Fitting a nanobody to a helical face and its neighboring loops

A protein surface that mixes exposed hydrocarbon with charged groups poses a double problem: a binder must cover the nonpolar patches while leaving the polar atoms with partners or with access to water. The site considered here, on a DUF2493 domain-containing protein from Streptomyces, was of this kind, with aromatic, aliphatic and charged side chains on helices bordered by loops.

Target sequence: MRVMVTGSRKWADEAAVYDALWTVHQEHGPFELVHGDCSTGADALAHLWWSIVGQKLGCTEQRWPAAWEAHGKAAGPMRNRRMVEAGADLVLAFPLPEGSGTQMTMELARAAGIKVREVKHG

Starting nanobody: QVQLVESGGGMVQPGGSLRLSCAASGFTLRNQVMHWVRRAPGKGPEWVSTIIVRRGVTSYADSVEGRFTISRDNAKNTLYLQMNSLKPEDTALYYCAKFAITETGVQFQYWGQGTQVTVSS

A model of the two together, with the target as the first chain:
């Protein structure tokens, strides 16, 4: 099973990310965690969850860093589109009201027929 | 105010045991992910253990796995670290902590002064 995390780079609620990932493990067993490898926000927290907890639960990780040096500001959106095009069984989304990148990824996922589970920010 | 108070440290011989406590106030541990972190003399912070408090899911650094146990008592809003089979290399100042998001990434956030553990023969 492939589970994609997308979310704001300003997402700070560690417990929300960990709870969402734990819930998927309870529902489906070991899965492949896929994310954009941002150094902050939902991606960073998902990576930390995998490093600390998920790996011991049999989960694997696939990181998709953006090619910022090659594409500048377009690198993030391009990477997100490629992640969605590679497919996933579920998207866990961690949006904040002021951001648009996560919403665009959610829309791309829904258009591709991928289930999206949106986590409410606190 | 959010506050964490660590206690239970002390001097102990190799092979001994200690139980550390972390009393939280100003917030409820039940909805948190909490960590034990230690800082040995002259060294940077080292992650020791994590608990997803609501679920009771735990994880440990390889250096302490099998010897240390993280737990909590939600009624007392308190986190614990049971340390068995202590070694000289476990000597450090121990903190309970949360992660914090900074401009350079995720770092540990400390709210208490820590509790000293000294393991010596």
């Amino acid at each position: 099973m492939r589970v994609m995390v997308t979310g704001s780079r300003k997402w700070a609620d560690e417990a929300a990310v960990y709870d969402a990932l734990w819930t998927v493990h309870q529902e489906h067993g070991p899965f492949e965690l896929v994310h954009g490898d941002c150094s902050t926000g939902a991606d960073a927290l998902a990576h930390l969850w995998w490093s600390i907890v998920g790996q011991k639960l049999g989960c694997t990780e696939q990181r998709w860093p953006a090619a910022w040096e090659a594409h500048g500001k377009a690198a993030g959106p391009m990477r997100n589109r490629r992640m969605v095009e590679a497919g996933a069984d579920l998207v866990l989304a961690f949006p904040l009201p002021e951001g648009s990148g996560t919403q665009m990824t959610m829309e791309l996922a829904r258009a591709a027929g991928i289930k999206v589970r949106e986590v409410k920010h606190g | 105010q959010v506050q964490l108070v660590e206690s239970g440290g002390g001097m102990v011989q190799p092979g001994g045991s200690l139980r550390l406590s972390c009393a939280a106030s100003g917030f409820t541990l039940r909805n948190q992910v909490m960590h034990w972190v230690r800082r040995a003399p002259g060294k940077g912070p080292e992650w020791v253990s994590t608990i997803i408090v609501r679920r009771g899911v735990t994880s440990y650094a390889d250096s302490v796995e099998g010897r240390f146990t993280i737990s909590r008592d939600n009624a007392k809003n308190t986190l614990y670290l049971q340390m068995n089979s202590l070694k000289p290399e476990d000597t450090a100042l121990y903190y309970c902590a949360k992660f914090a998001i900074t401009e350079t990434g995720v770092q540990f956030q400390y709210w208490g002064q820590g509790t000293q553990v000294t393991v010596s023969s």

All structures and outcomes were computed predictions, and none was measured at the bench. Residues are numbered sequentially along each chain, without an antibody numbering scheme.

In the starting model, the binder's Trp47, Thr50, Ser59 and Phe99 gathered around target Ile52. Binder Val33 and the binder's own Ile52 lay against target Tyr18, and binder Val57 against target Trp22. Among the polar contacts, binder His35 hydrogen-bonded to target Glu14, while the binder's Tyr60 backbone and Glu65 side chain engaged target Lys56. Each variant was compared with the parent sequence, meaning the best design up to that point.

Val106Ile, in the binder's CDR3 loop, ranked about the same as the parent sequence. Valine had only grazed target Ser39, Ala44 and Leu48, whereas the longer isoleucine rested against Leu48. That added contact brought no evident benefit, and valine stayed.

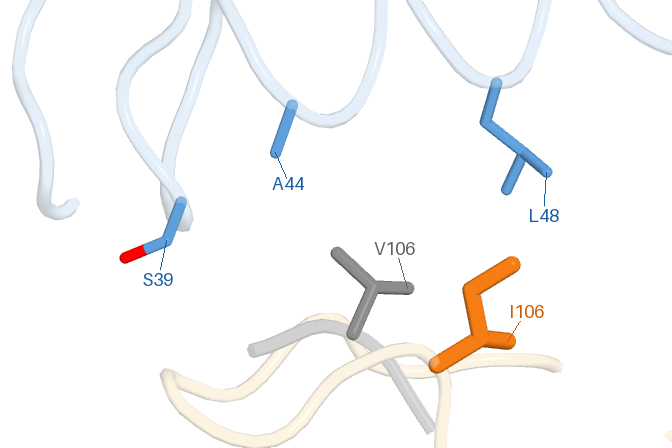
Val106Ile beside target Ser39, Ala44 and Leu48, with the old side chain in gray, the new one in orange and target residues in blue. Only one of the repeated predictions is pictured each time, with dashes for its possible hydrogen bonds; the text counts only contacts that most of the models share.

Ile101Phe, also in CDR3, left predicted affinity essentially unchanged. The ring kept isoleucine's contacts with target Thr40 and Leu45 and extended to Ala12 and Gly41, and elsewhere binder Asp62 formed a salt bridge with target Lys56. The contacts did not explain why these gains went unrewarded. The mutation was dropped.

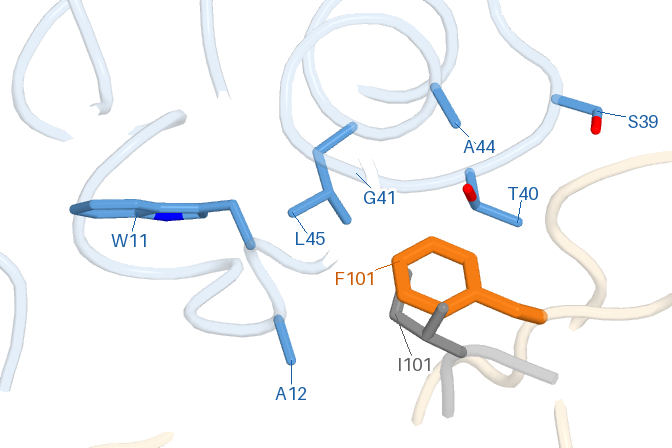
Ile101Phe among target residues including Ala12, Thr40, Gly41 and Leu45.

With Phe99Val, near the start of CDR3, predicted affinity rose sharply. Phenylalanine had touched target Glu14, Leu48 and Ile52; valine kept Glu14 and Leu48 but no longer reached Ile52. Meanwhile binder Val106 settled against target Ala44, and binder Asp62 paired with target Lys56. That salt bridge had also appeared in the neutral Ile101Phe variant, so it was an unlikely explanation by itself. More plausibly, the ring had been too bulky for this spot, and a compact side chain let the binder seat more comfortably. This variant became the parent sequence.

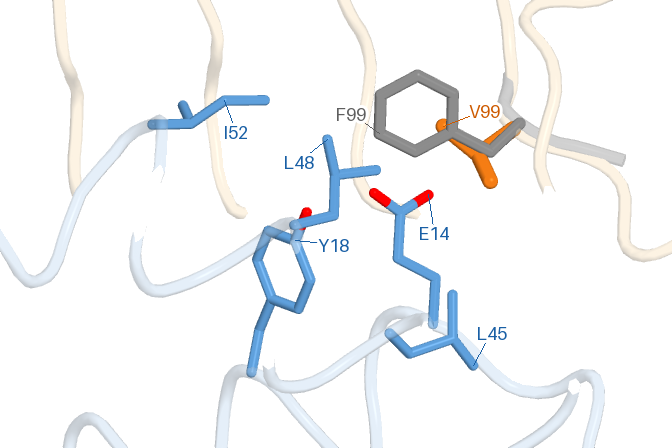
Phe99Val with target Glu14, Tyr18, Leu45, Leu48 and Ile52.

The predicted effect of Gln107Glu in CDR3 was neutral. Neither side chain made a lasting contact with the target, so the new negative charge presumably had little to act on. Glutamine was retained.

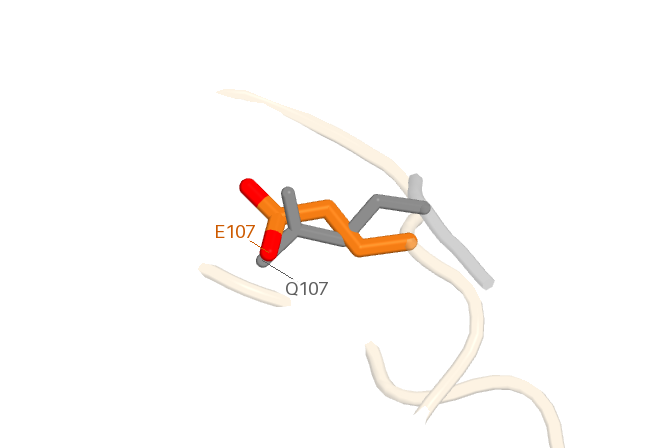
Gln107Glu, with no target residue near enough to be drawn.

Val106Ile, now made alongside Val99, ranked better and was carried forward. Valine had lain against target Ala44, and isoleucine spanned both Ala44 and Leu48. Binder Ile101 left target Thr40, while the CDR3 backbone gained hydrogen bonds from Thr102 and Gly105 to target Thr40 and from Thr104 to target Ser39. Since the same mutation had been neutral alongside Phe99, its value depended on position 99, perhaps because the smaller residue there let the loop take advantage of the extra carbon.

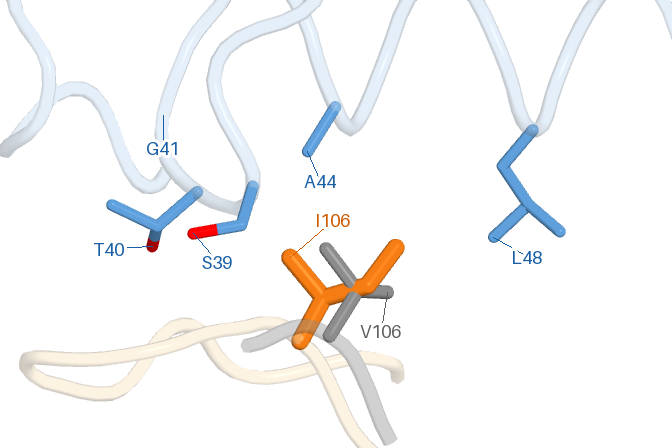
Val106Ile with target Ser39, Thr40, Gly41, Ala44 and Leu48.

Predicted affinity fell with Thr104Glu in CDR3, and the mutation was discarded. The threonine's backbone had bonded to target Ser39, but glutamate found no stable partner, and the bonds from binder Thr102 and Gly105 to target Thr40 disappeared too. Replacing a short, branched residue with a long, charged one may have disturbed the shape of the loop.

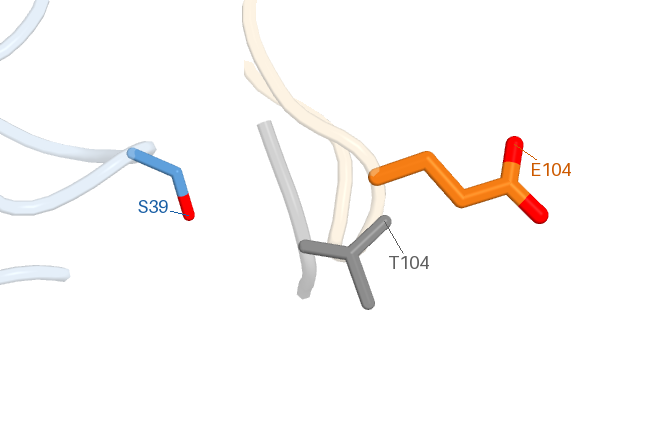
Thr104Glu near target Ser39.

Ser59Asn, in CDR2, ranked far worse. Serine had touched target Ile52 and hydrogen-bonded both to its backbone and to target Lys56. Asparagine kept the backbone bond, but shifted its packing to target Val53 and lost the bond to Lys56. The CDR3 backbone bonds to target Ser39 and Thr40 also vanished, suggesting that a poor fit here could be felt across the interface. Serine remained.

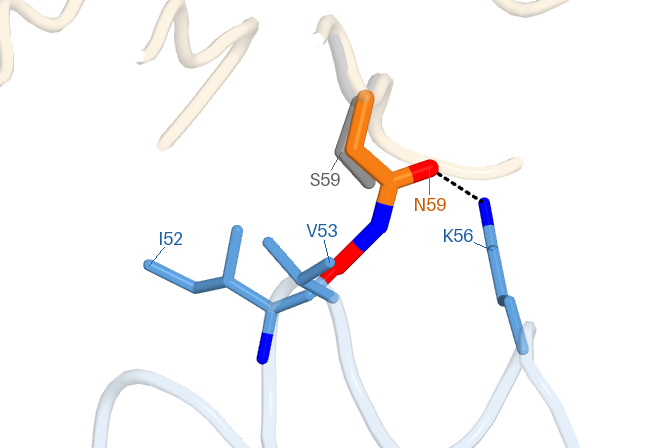
Ser59Asn with target Ile52, Val53 and Lys56.

For Ile106Lys in CDR3, the predicted effect was strongly negative. Lysine still lay against target Leu48 but gave up Ala44, and binder Thr102 and Thr104 lost their backbone bonds to the target. The alanine and leucine side chains offered nothing to compensate a charge, which probably made lysine a poor match. The parent sequence kept isoleucine.

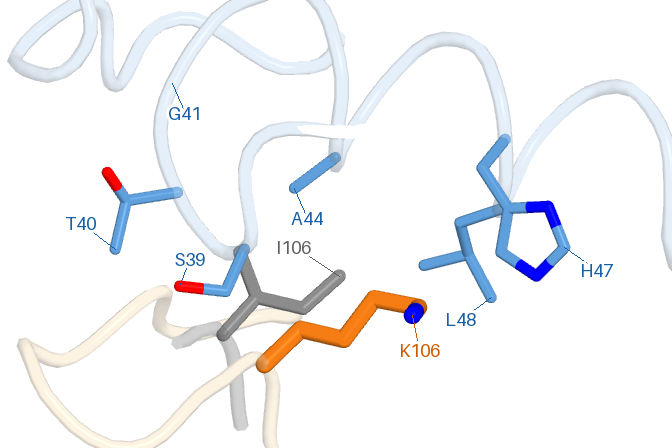
Ile106Lys near target residues including Ala44, His47 and Leu48.

Arg55Tyr, in CDR2, raised predicted affinity and entered the parent sequence. Arginine had formed a salt bridge with target Asp19, hydrogen-bonded to Thr23 and leaned on Trp22. Tyrosine gave up those polar bonds and lay against Asp19 and Trp22. Surface salt bridges compete with water and require a flexible side chain to hold still, so a rigid aromatic ring may have covered this patch at lower cost.

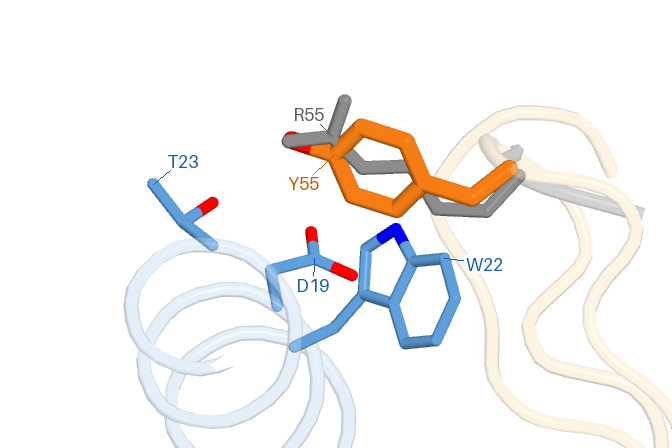
Arg55Tyr with target Asp19, Trp22 and Thr23.

The CDR2 variant Ser59Ile ranked worse and was set aside. Isoleucine made nonpolar contact with target Ile52, Val53 and Lys56, but its side chain could form none of serine's hydrogen bonds. The CDR3 backbone again lost its bonds to target Ser39 and Thr40. Broader packing apparently did not repay the polar losses.

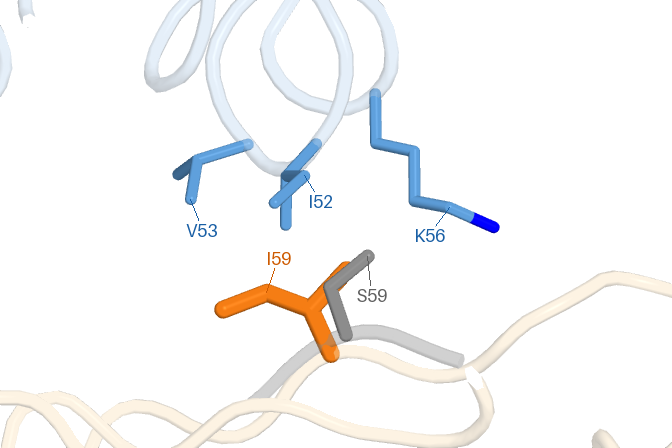
Ser59Ile beside target Ile52, Val53 and Lys56.

Ile101Met in CDR3 made no appreciable difference to the ranking. In this parent sequence isoleucine touched target Lys10 and Ala12, whereas methionine reached Ala12, Thr40, Gly41 and Leu45. However, binder Val99 lost contact with target Leu48, and binder Thr102 and Thr104 lost their backbone bonds. Gains and losses may have canceled, and the mutation was not kept.

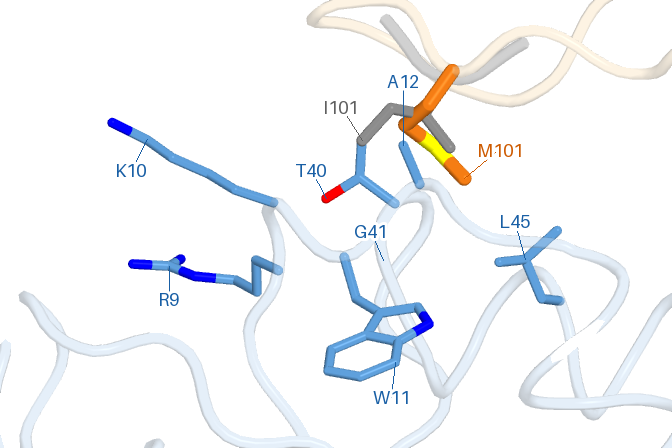
Ile101Met among target residues including Lys10, Ala12, Thr40, Gly41 and Leu45.

With Ile101Gln, predicted affinity held about level. Glutamine left target Lys10 and Ala12 to rest on Thr40 and hydrogen-bond to the backbone of Gly41, while binder Thr102 and Gly105 lost their bonds to target Thr40. Losing some of the loop's backbone bonds was thus not always costly, possibly because other contacts could stand in. Isoleucine stayed.

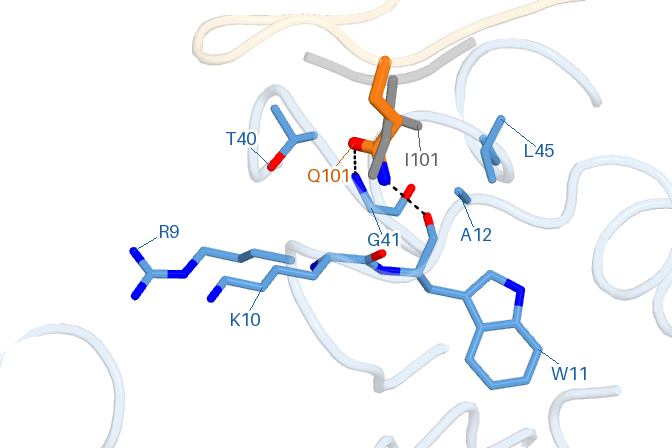
Ile101Gln near target residues including Lys10, Ala12, Thr40 and Gly41.

Gly105Ala, in CDR3, had a neutral predicted effect and was not adopted. Both residues bonded to target Thr40 through the backbone, and the added methyl group seemed to be tolerated without contributing.

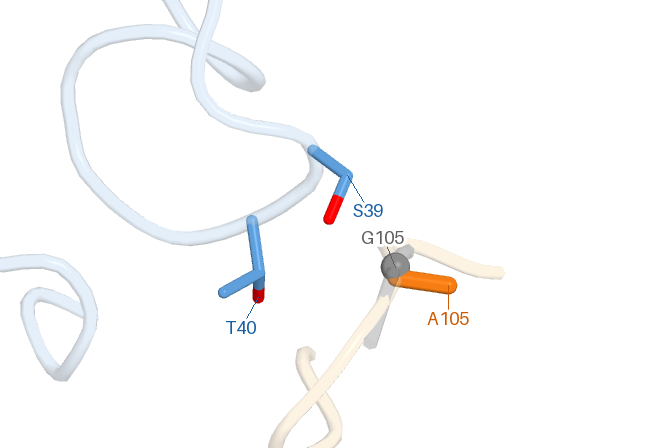
Gly105Ala beside target Ser39 and Thr40.

Ile52Met, in the binder's CDR2, ranked roughly level with the parent sequence. Methionine preserved the contact with target Tyr18 and extended to Trp22. Its greater flexibility may have offset the extra reach, and isoleucine was kept.

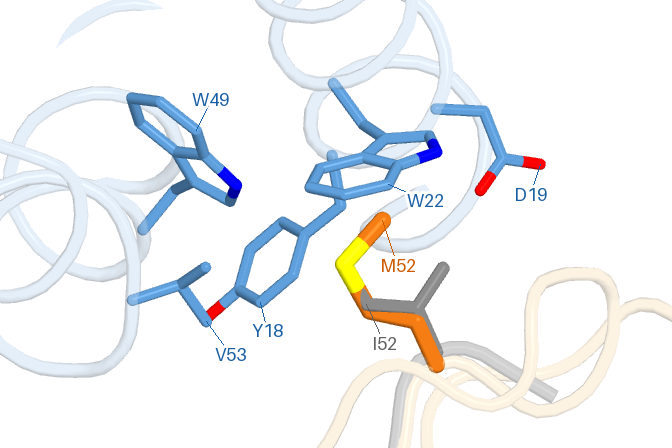
Binder Ile52Met with target Tyr18, Asp19, Trp22, Trp49 and Val53.

With Ser59Trp in CDR2, predicted affinity fell steeply. Serine's bonds to target Ile52 and Lys56 were gone, and the indole lay against target Tyr18, Trp22 and Val53 instead. Binder Thr50 parted from target Ile52, binder Tyr55 from target Trp22, and binder Thr102 from target Thr40. The large ring seemed to find room only by shifting the binder, and the mutation was rejected.

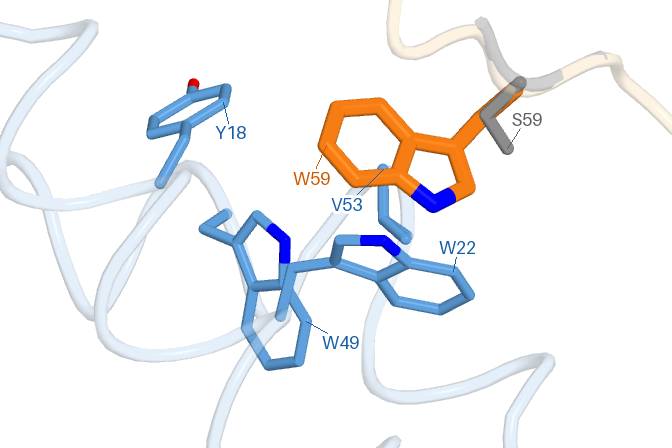
Ser59Trp with target Tyr18, Trp22, Trp49 and Val53, the old binder superimposed on the new pose.

The best design overall was Arg55Tyr + Phe99Val + Val106Ile. It ranked far better than the starting nanobody, and its interface was predicted with confidence.

Final sequence: QVQLVESGGGMVQPGGSLRLSCAASGFTLRNQVMHWVRRAPGKGPEWVSTIIVRYGVTSYADSVEGRFTISRDNAKNTLYLQMNSLKPEDTALYYCAKVAITETGIQFQYWGQGTQVTVSS

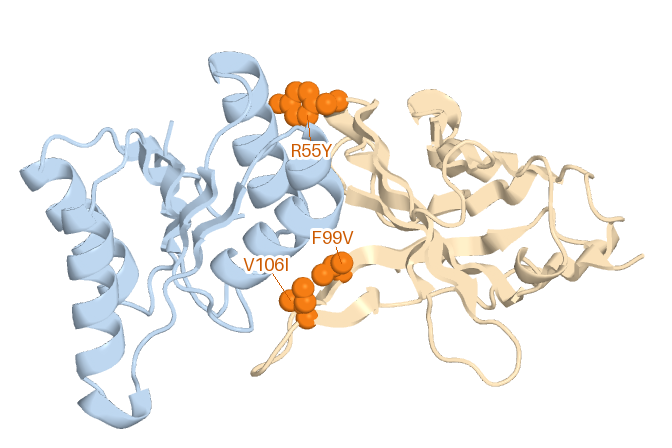
The whole final complex, with the target in pale blue, the binder in pale orange and the side chains of Arg55Tyr + Phe99Val + Val106Ile as orange spheres.

The predictions favored side chains matched in size and polarity to the target's helices. In CDR3, that meant compact valine at position 99 against target Glu14 and Leu48, together with isoleucine at 106 across target Ala44 and Leu48. In CDR2, it meant aromatic tyrosine at 55 over target Asp19 and Trp22, and small, hydrogen-bonding serine at 59 beside target Ile52 and Lys56. The CDR3 backbone bonded to target Ser39 and Thr40 in the best design, and binder Val33, His35, Trp47, Thr50, Val57, Tyr60 and Glu65 supplied further contacts, although these seven were never varied. Binder positions 52, 101, 105 and 107 tolerated the mutations tried without gaining from them, even where contacts were added. The changes to avoid, by these predictions, were a bulky ring at 99, glutamate at 104, lysine at 106, and a larger replacement for Ser59, whether polar, aliphatic or aromatic.